Designing a nanobody against a cyanobacterial AdoMet activation domain-containing protein

Our target was an AdoMet activation domain-containing protein from Cyanophyceae, possibly just one domain of it. The site we'll look at took in a helical stretch, the adjoining loops and the N-terminus.

Here is the target sequence: MTQRTPQNLNIRPLAPYEDRLLNALAFFRTQRQPENQAHHCLSMYLRQSEARIMGEVGFYARLVGMEPWEFLELLYQDGDRAEALIQEATGSGVKETFES

And here is the starting nanobody: QVQLQESGGGLVQAGGSLRLSCKASGISVSKLSTTWYRQAPGKERELVALILPNGWTKTVDSVKGRFTISRDNVQNTVYLEMNNLKPEDTAVYYCNAFLKSTKTEYWGQGTQVTVSS

In silico complex, binder last:
């Protein structure tokens, strides 16, 4: 098997109104096609969310005995193994579900 | 069906080396995520190193640069090469394997490593 590397995302279509908004946003940004605008929006959201995401990664990394960046990579390469390591460390895993 | 057999433990002086083996039967090690854990007397079991089927490896900071995990598909064995051993490395070392297709774990019996000062 080969290690996972970044690939193009295959996502389902946006809702019709969201699709119009994305197209309009790309138009007003003048130099971007809708695909490039979507990539920028997602990238900005991930960067703005980094502290929150890495907080969760770091919590579980400590539970299983890894550095946060290493656990981030494990999640990327094999999420099922990451889950199994958490279950071994805690006896329960990460499947808690909330409704609000 | 899937069984793991550890070997290679023993008594060694500080600064010495050992190679632990985790031989699998009933499945190719190339399909397993293999983890070495250790447990010293009076301490919780802790992760030491792991190797994924895709070749990604990790070793914990306390042994980084001294321990290396590797896989030999011909001998169907995962190794833990331990160099520059220290008394704090003294523990029972366990091999754990995870099979993704069935989401099951397997454990070896453990092998004692004792490092004298």
């Amino acid at each position: 098997m080969t290690q996972r590397t970044p690939q193009n995302l295959n996502i389902r279509p946006l809702a019709p109104y969201e699709d119009r908004l994305l197209n309009a946003l790309a138009f007003f940004r003048t130099q971007r096609q809708p695909e490039n605008q979507a990539h920028h929006c997602l990238s900005m959201y991930l960067r703005q969310s980094e502290a929150r995401i890495m907080g969760e990664v770091g919590f579980y990394a400590r539970l299983v005995g890894m550095e946060p960046w290493e656990f981030l990579e494990l999640l990327y390469q094999d999420g099922d193994r990451a889950e199994a390591l958490i279950q071994e460390a805690t006896g329960s895993g990460v499947k808690e579900t909330f409704e609000s | 069906q899937v069984q793991l057999q550890e070997s290679g433990g023993g008594l060694v002086q500080a600064g010495g080396s050992l190679r632990l083996s985790c031989k699998a039967s009933g499945i190719s090690v190339s399909k397993l995520s293999t983890t070495w854990y250790r447990q010293a007397p009076g301490k919780e079991r802790e992760l030491v190193a792991l190797i994924l089927p895709n070749g990604w490896t990790k070793t914990v900071d306390s042994v980084k640069g001294r321990f290396t995990i590797s896989r030999d598909n011909v001998q169907n064995t995962v190794y833990l090469e331990m160099n520059n051993l220290k008394p704090e490395d003294t523990a029972v070392y366990y091999c754990n394997a995870f099979l993704k297709s069935t989401k099951t774990e397997y454990w070896g019996q453990g092998t004692q490593v004792t490092v004298s000062s």

All the structures and binding outcomes that follow were computed, and none was measured. Residues are numbered sequentially along each chain, not by an antibody scheme. Every mutation was made in the binder, on the best version so far, which I'll call the working design.

Trial 1. We began with Ser33→Asp in CDR1. The starting nanobody could not be placed reliably on the target, so its serine had no known partners. The variant was predicted to bind more weakly than the working design and was dropped. It had no dependable placement either, leaving no contacts to explain why.

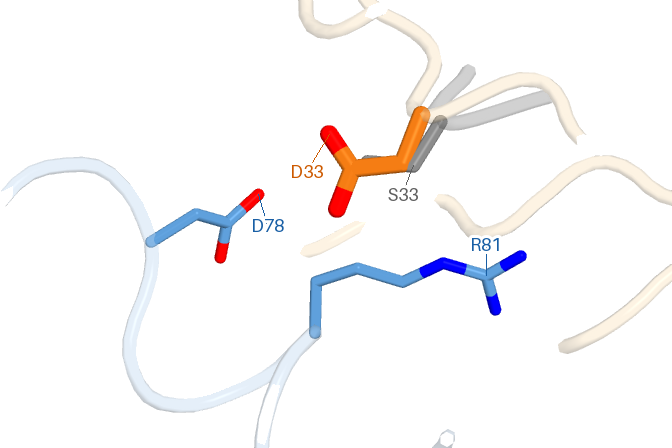
Ser33→Asp is shown with target Asp78 and Arg81, with the old side chain gray, the new one orange and target residues blue. Each close-up shows one of several predicted models, with close polar atoms joined by dashes; the description keeps to bonds found in a majority of the models.

Trial 2. Next came Trp56→Ser, which exchanged a large CDR2 ring, its partners unknown, for a small polar group. This probably impaired binding, according to the prediction, so tryptophan stayed. The variant's position was uncertain, and a loss of useful aromatic surface is only a guess.

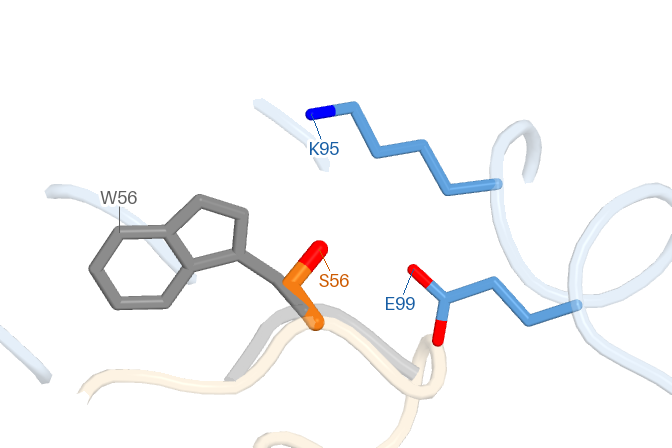
Trp56→Ser is shown with target Lys95 and Glu99, the old binder laid onto the new pose.

Trial 3. Leu50→Trp enlarged another CDR2 residue with no assignable contacts. Judged against the working design, the variant's modelled hold on the target was looser, and it was discarded. No trustworthy arrangement emerged to suggest a cause.

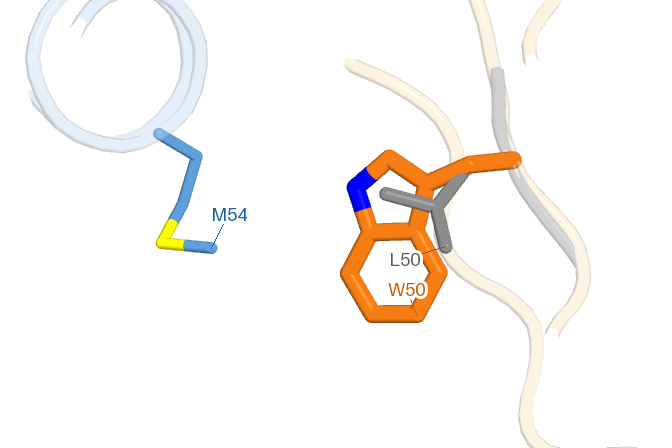
Leu50→Trp appears with target Met54, the old binder overlaid on the new pose.

Trial 4. Let's talk about Glu105→Gln, which removed a negative charge from CDR3, again where the partners were unknown. It left predicted binding about the same, and glutamate stayed. The glutamine brushed target Arg81, Ala84 and Glu88, perhaps too lightly to matter.

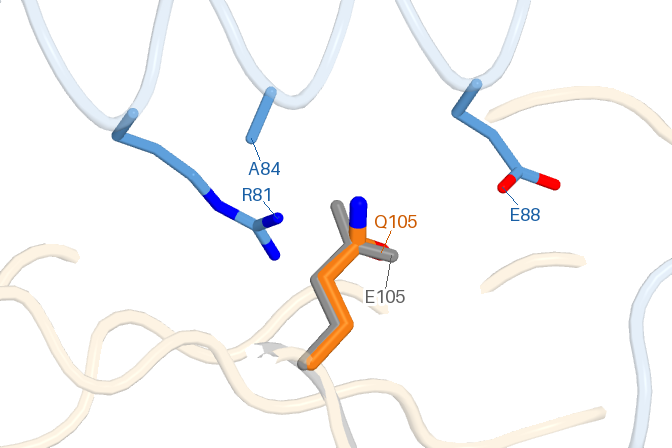
Glu105→Gln appears with target Arg81, Ala84 and Glu88, the old binder laid onto the new pose.

Trial 5. Gly55→His + Trp56→Tyr changed two CDR2 neighbours, neither with established contacts. With this pair, the computed affinity fell, and both were set aside. The complex remained ill defined, and we can't separate the loss of glycine's flexibility from the change of ring.

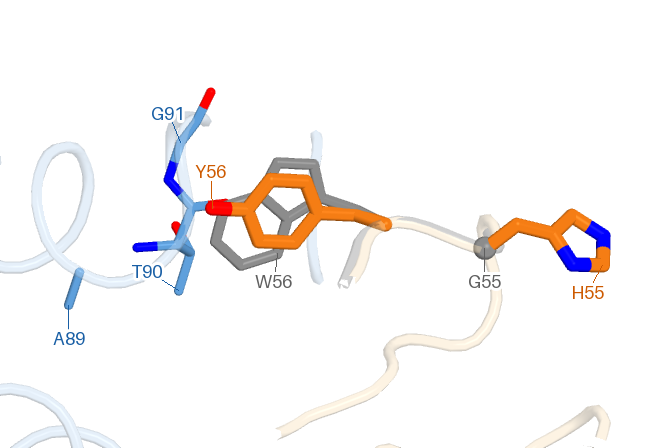
Gly55→His + Trp56→Tyr appears with target Ala89, Thr90 and Gly91, the old binder overlaid on the new pose.

Trial 6. Phe98→Leu replaced a CDR3 ring, its contacts also unknown, with a smaller hydrophobic side chain. When it was applied, predicted binding strengthened, and the variant became the working design. The nanobody now had a credible placement, with its Leu98 against target Asp80 and Arg81. Charged residues have nonpolar carbons too, and leucine may have fitted against these better than a rigid ring could.

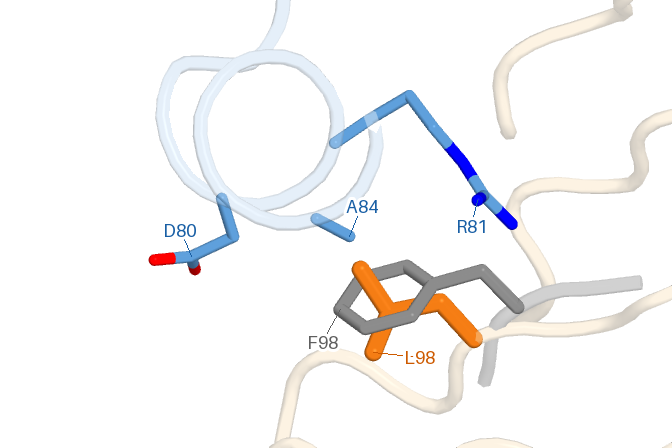
Phe98→Leu is shown with target Asp80, Arg81 and Ala84.

Trial 7. Leu52→Gly removed a CDR2 side chain that had rested on target Leu74, Gln77, Asp78 and Arg81. So, the variant versus the working design: they were predicted to bind about the same, and leucine stayed. Glycine only grazed target Asp78. Binder Ser33 gained a hydrogen bond to target Asp78 but stopped packing against target Arg81, and binder Tyr37 lost its contact with target Glu88. Meanwhile, binder Lys100 settled against target Asp80, and binder Asp61 no longer sat near the like charge of target Glu67. These gains and losses plausibly cancelled.

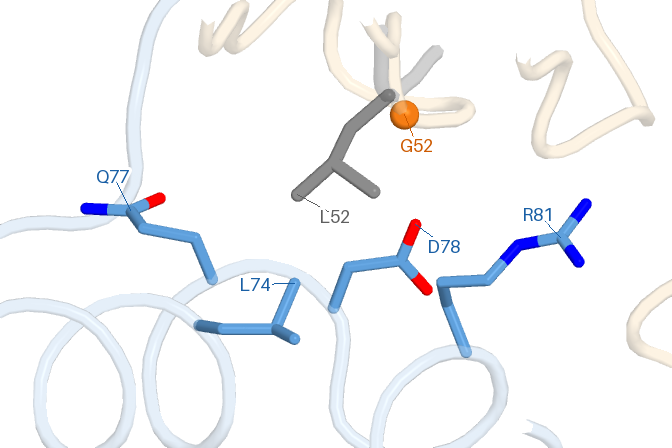
Leu52→Gly is shown with target Leu74, Gln77, Asp78 and Arg81.

Trial 8. Then came Leu98→Asp + Lys103→Asn in CDR3. The leucine had lain against target Asp80 and Arg81, while the lysine had leaned on that same aspartate and formed a salt bridge with it. The pair was predicted to impair binding severely and was rejected. The nanobody lost its reliable placement. Adding an acid beside target Asp80 while removing a positive partner was a likely cause, though neither mutation was isolated.

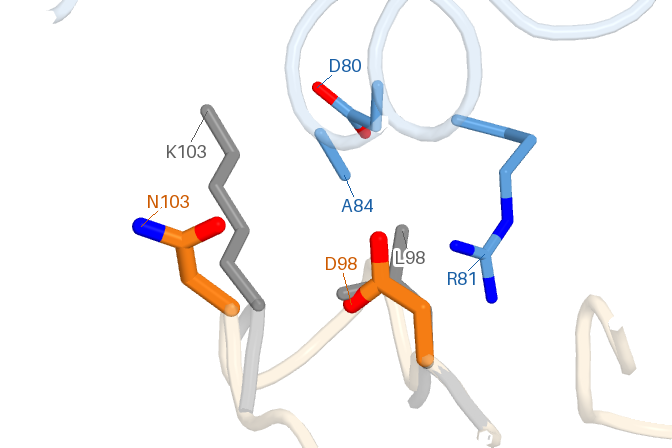
Leu98→Asp + Lys103→Asn appears with target Asp80, Arg81 and Ala84, the variant laid onto the earlier design's pose.

Trial 9. Asn54→Gly took away a CDR2 amide that had touched target Met1 and Gln3 and hydrogen-bonded to target Gln77. Compared with the working design, the variant's predicted grip was looser, so asparagine remained. No clear binding position survived, perhaps because the loop lost a polar anchor while becoming more flexible.

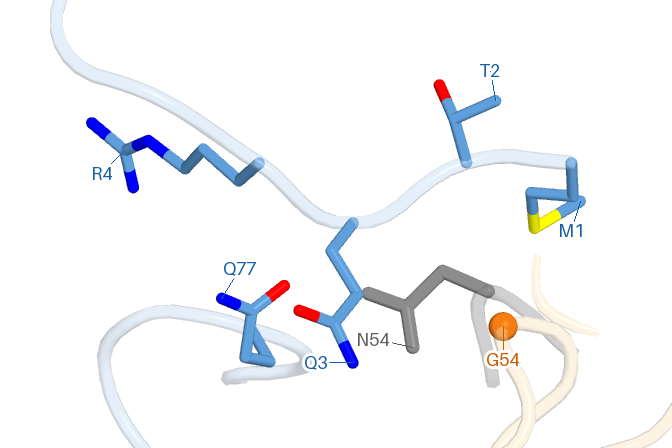
Asn54→Gly is shown with target Met1, Thr2, Gln3, Arg4 and Gln77.

Trial 10. Let's turn to Lys31→Thr + Pro53→Thr. The CDR1 lysine had made no consistent contact, and the CDR2 proline had just skimmed target Met1 and Asp78. The pair helped predicted binding, and both entered the working design. Binder Thr31 had no regular partner, binder Thr53 grazed target Met1, and binder Glu105 lost a salt bridge to target Arg81. Those contacts don't explain the gain, and neither mutation can claim it alone.

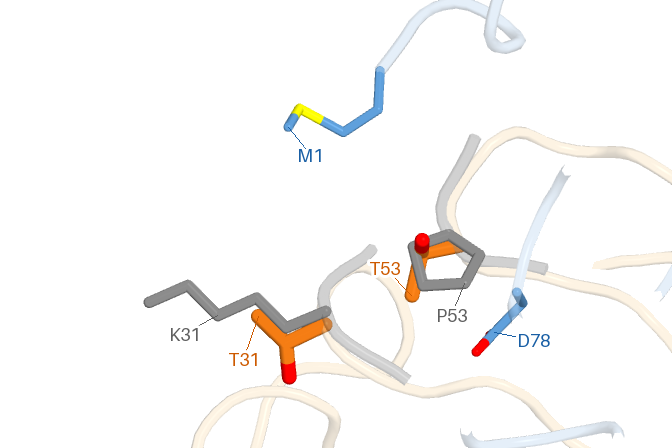
Lys31→Thr + Pro53→Thr is shown with target Met1 and Asp78.

Trial 11. Leu98→Ile + Lys103→Leu changed the CDR3 leucine lying on target Asp80 and Arg81, and the lysine bridged to that aspartate. With these mutations, the expected affinity fell sharply, and neither was kept. The variant could not be positioned with confidence. Losing the salt bridge seems a likely reason, although isoleucine's branch near the backbone might also have fitted poorly.

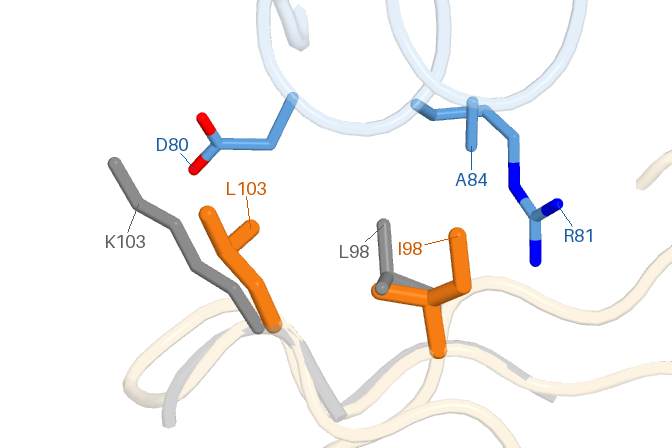
Leu98→Ile + Lys103→Leu appears with target Asp80, Arg81 and Ala84, the variant overlaid on the earlier design's pose.

Trial 12. Lys100→Ser shortened a CDR3 residue that had only glancing contact with target Asp78 and Asp80. When it was applied, modelled binding persisted roughly unchanged, and lysine stayed. The serine sat against target Asp80 and hydrogen-bonded to it, possibly making up for the missing positive charge.

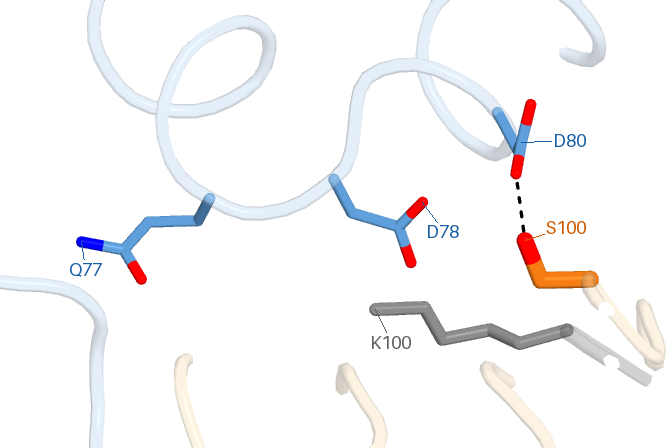
Lys100→Ser is shown with target Gln77, Asp78 and Asp80.

Trial 13. Lys103→Glu reversed the charge of the CDR3 residue that had packed and paired with target Asp80. So, this variant versus the working design: it was predicted to bind far more weakly, and it was dropped. No reliable complex remained, presumably because attraction had become repulsion. This time the effect could be traced to binder position 103 alone.

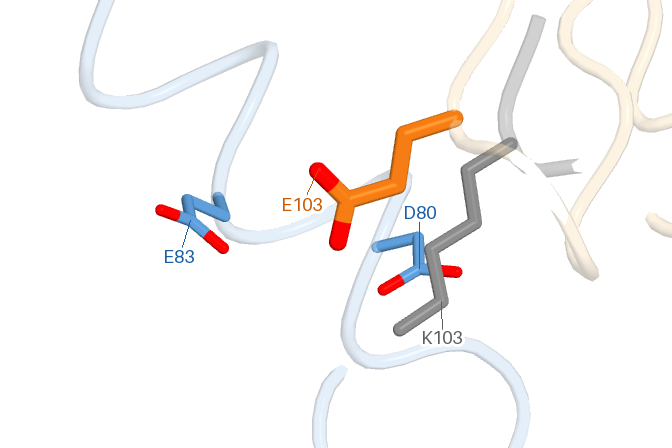
Lys103→Glu is shown with target Asp80 and Glu83.

Trial 14. Lys58→Leu altered a CDR2 residue that had lain against target Met66 and Glu70, making a salt bridge with the latter. It probably improved binding, by the computation, and it joined the working design. Leucine kept both packing contacts without the bridge. Perhaps the lysine had cost more than it earned, since confining a long, charged side chain restricts its motion and strips away water.

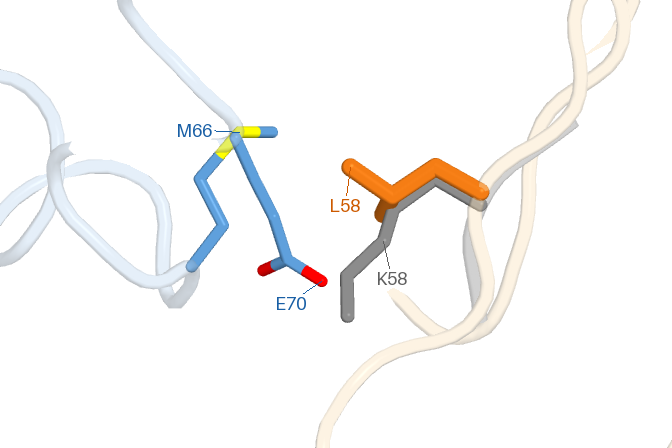
Lys58→Leu is shown with target Met66 and Glu70.

Trial 15. Lys100→Ser came up again, but in the updated working design this CDR3 lysine formed salt bridges with target Asp78 and Asp80. The variant's predicted hold was neither appreciably firmer nor looser, so lysine was retained. Serine once more nestled against target Asp80 with a hydrogen bond, suggesting that a short polar contact could stand in for those bridges.

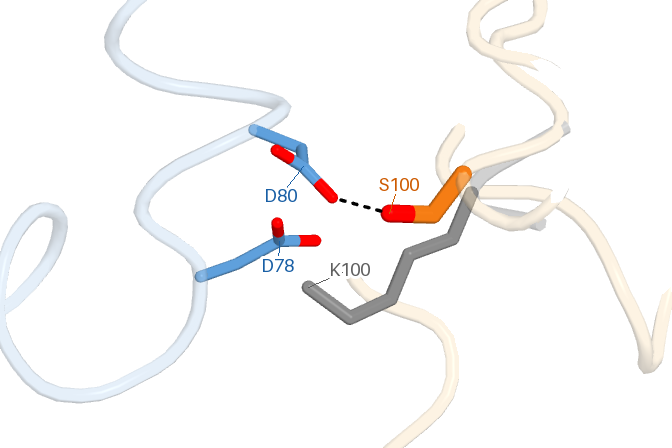
Lys100→Ser is shown with target Asp78 and Asp80.

Trial 16. Now consider Leu52→Thr, at the CDR2 leucine spanning target Leu74, Gln77, Asp78 and Arg81. It hurt predicted binding and was not adopted. Threonine packed only against target Asp78. Lost packing can't be the whole explanation, because glycine had been tolerated here. Perhaps glycine allowed compensating adjustments that the stiffer, branched threonine did not.

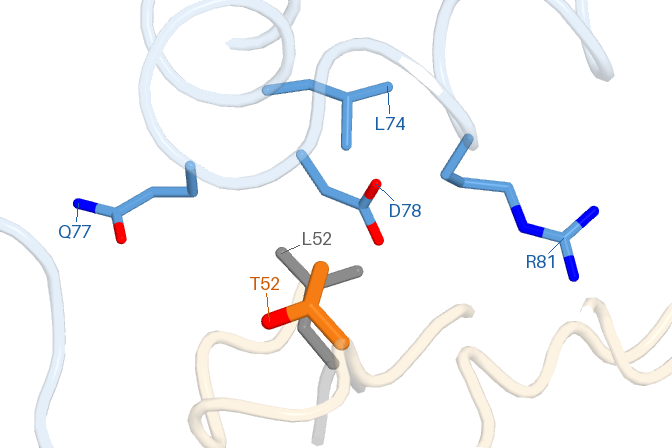
Leu52→Thr is shown with target Leu74, Gln77, Asp78 and Arg81.

Trial 17. Leu58→Ala trimmed the CDR2 side chain resting on target Met66 and Glu70. With this mutation, the computed affinity stayed about where it was, and leucine was kept. Alanine scarcely reached either residue, but binder Leu47, in the framework, now met target Met66 and may have compensated. The earlier gain here thus seems to have owed more to removing lysine than to leucine's bulk.

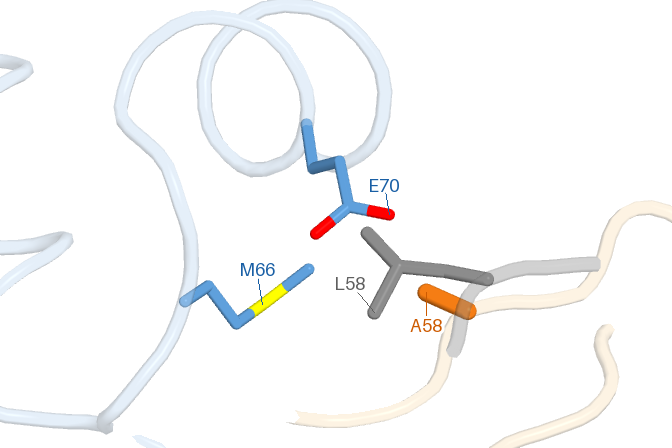
Leu58→Ala is shown with target Met66 and Glu70.

The best design overall carried Lys31→Thr + Pro53→Thr + Lys58→Leu + Phe98→Leu. It was predicted to bind far better than the starting nanobody, with moderate confidence in the modelled interface.

Here is its sequence: QVQLQESGGGLVQAGGSLRLSCKASGISVSTLSTTWYRQAPGKERELVALILTNGWTLTVDSVKGRFTISRDNVQNTVYLEMNNLKPEDTAVYYCNALLKSTKTEYWGQGTQVTVSS

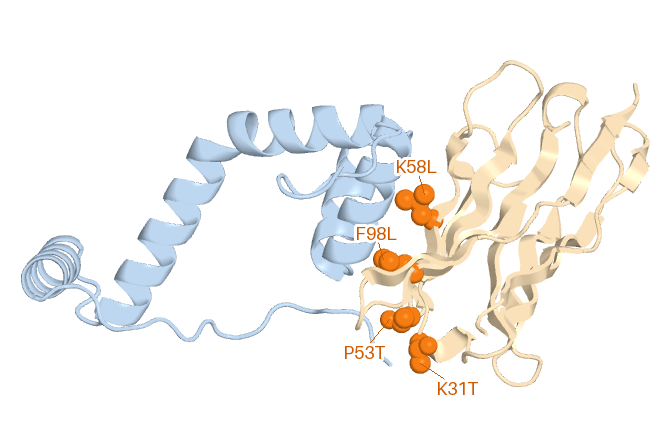
The whole final complex shows the target in pale blue and the binder in pale orange, with side chains that differ from the start as orange spheres.

So what does this target want? Around target Asp80 and Arg81, the predictions favored leucine over phenylalanine at binder position 98, and a positive lysine at 103. Binder position 100 accepted either lysine or a hydrogen-bonding serine. In CDR2, they favored an amide at 54 to bond with target Gln77, and tryptophan at 56, which finally lay across target Gln3, Glu73, Leu74 and Gln77. They also favored leucine or glycine at binder position 52, and a nonpolar leucine or alanine at 58.

Other contacts completed the modelled interface, though most were never probed. The binder's small polar Ser33, Thr35 and Asn96 hydrogen-bonded to target Arg81. Its framework Tyr37 and Trp107 rested on target Glu88, and its Arg45 and Lys64 formed salt bridges with target Glu88 and Glu70, respectively.

The predictions argued against an acid at binder position 33, tryptophan at 50, threonine at 52, glycine at 54 and serine at 56. Above all, they favored keeping binder Lys103 opposite target Asp80, since every variant that replaced it was expected to bind far more weakly.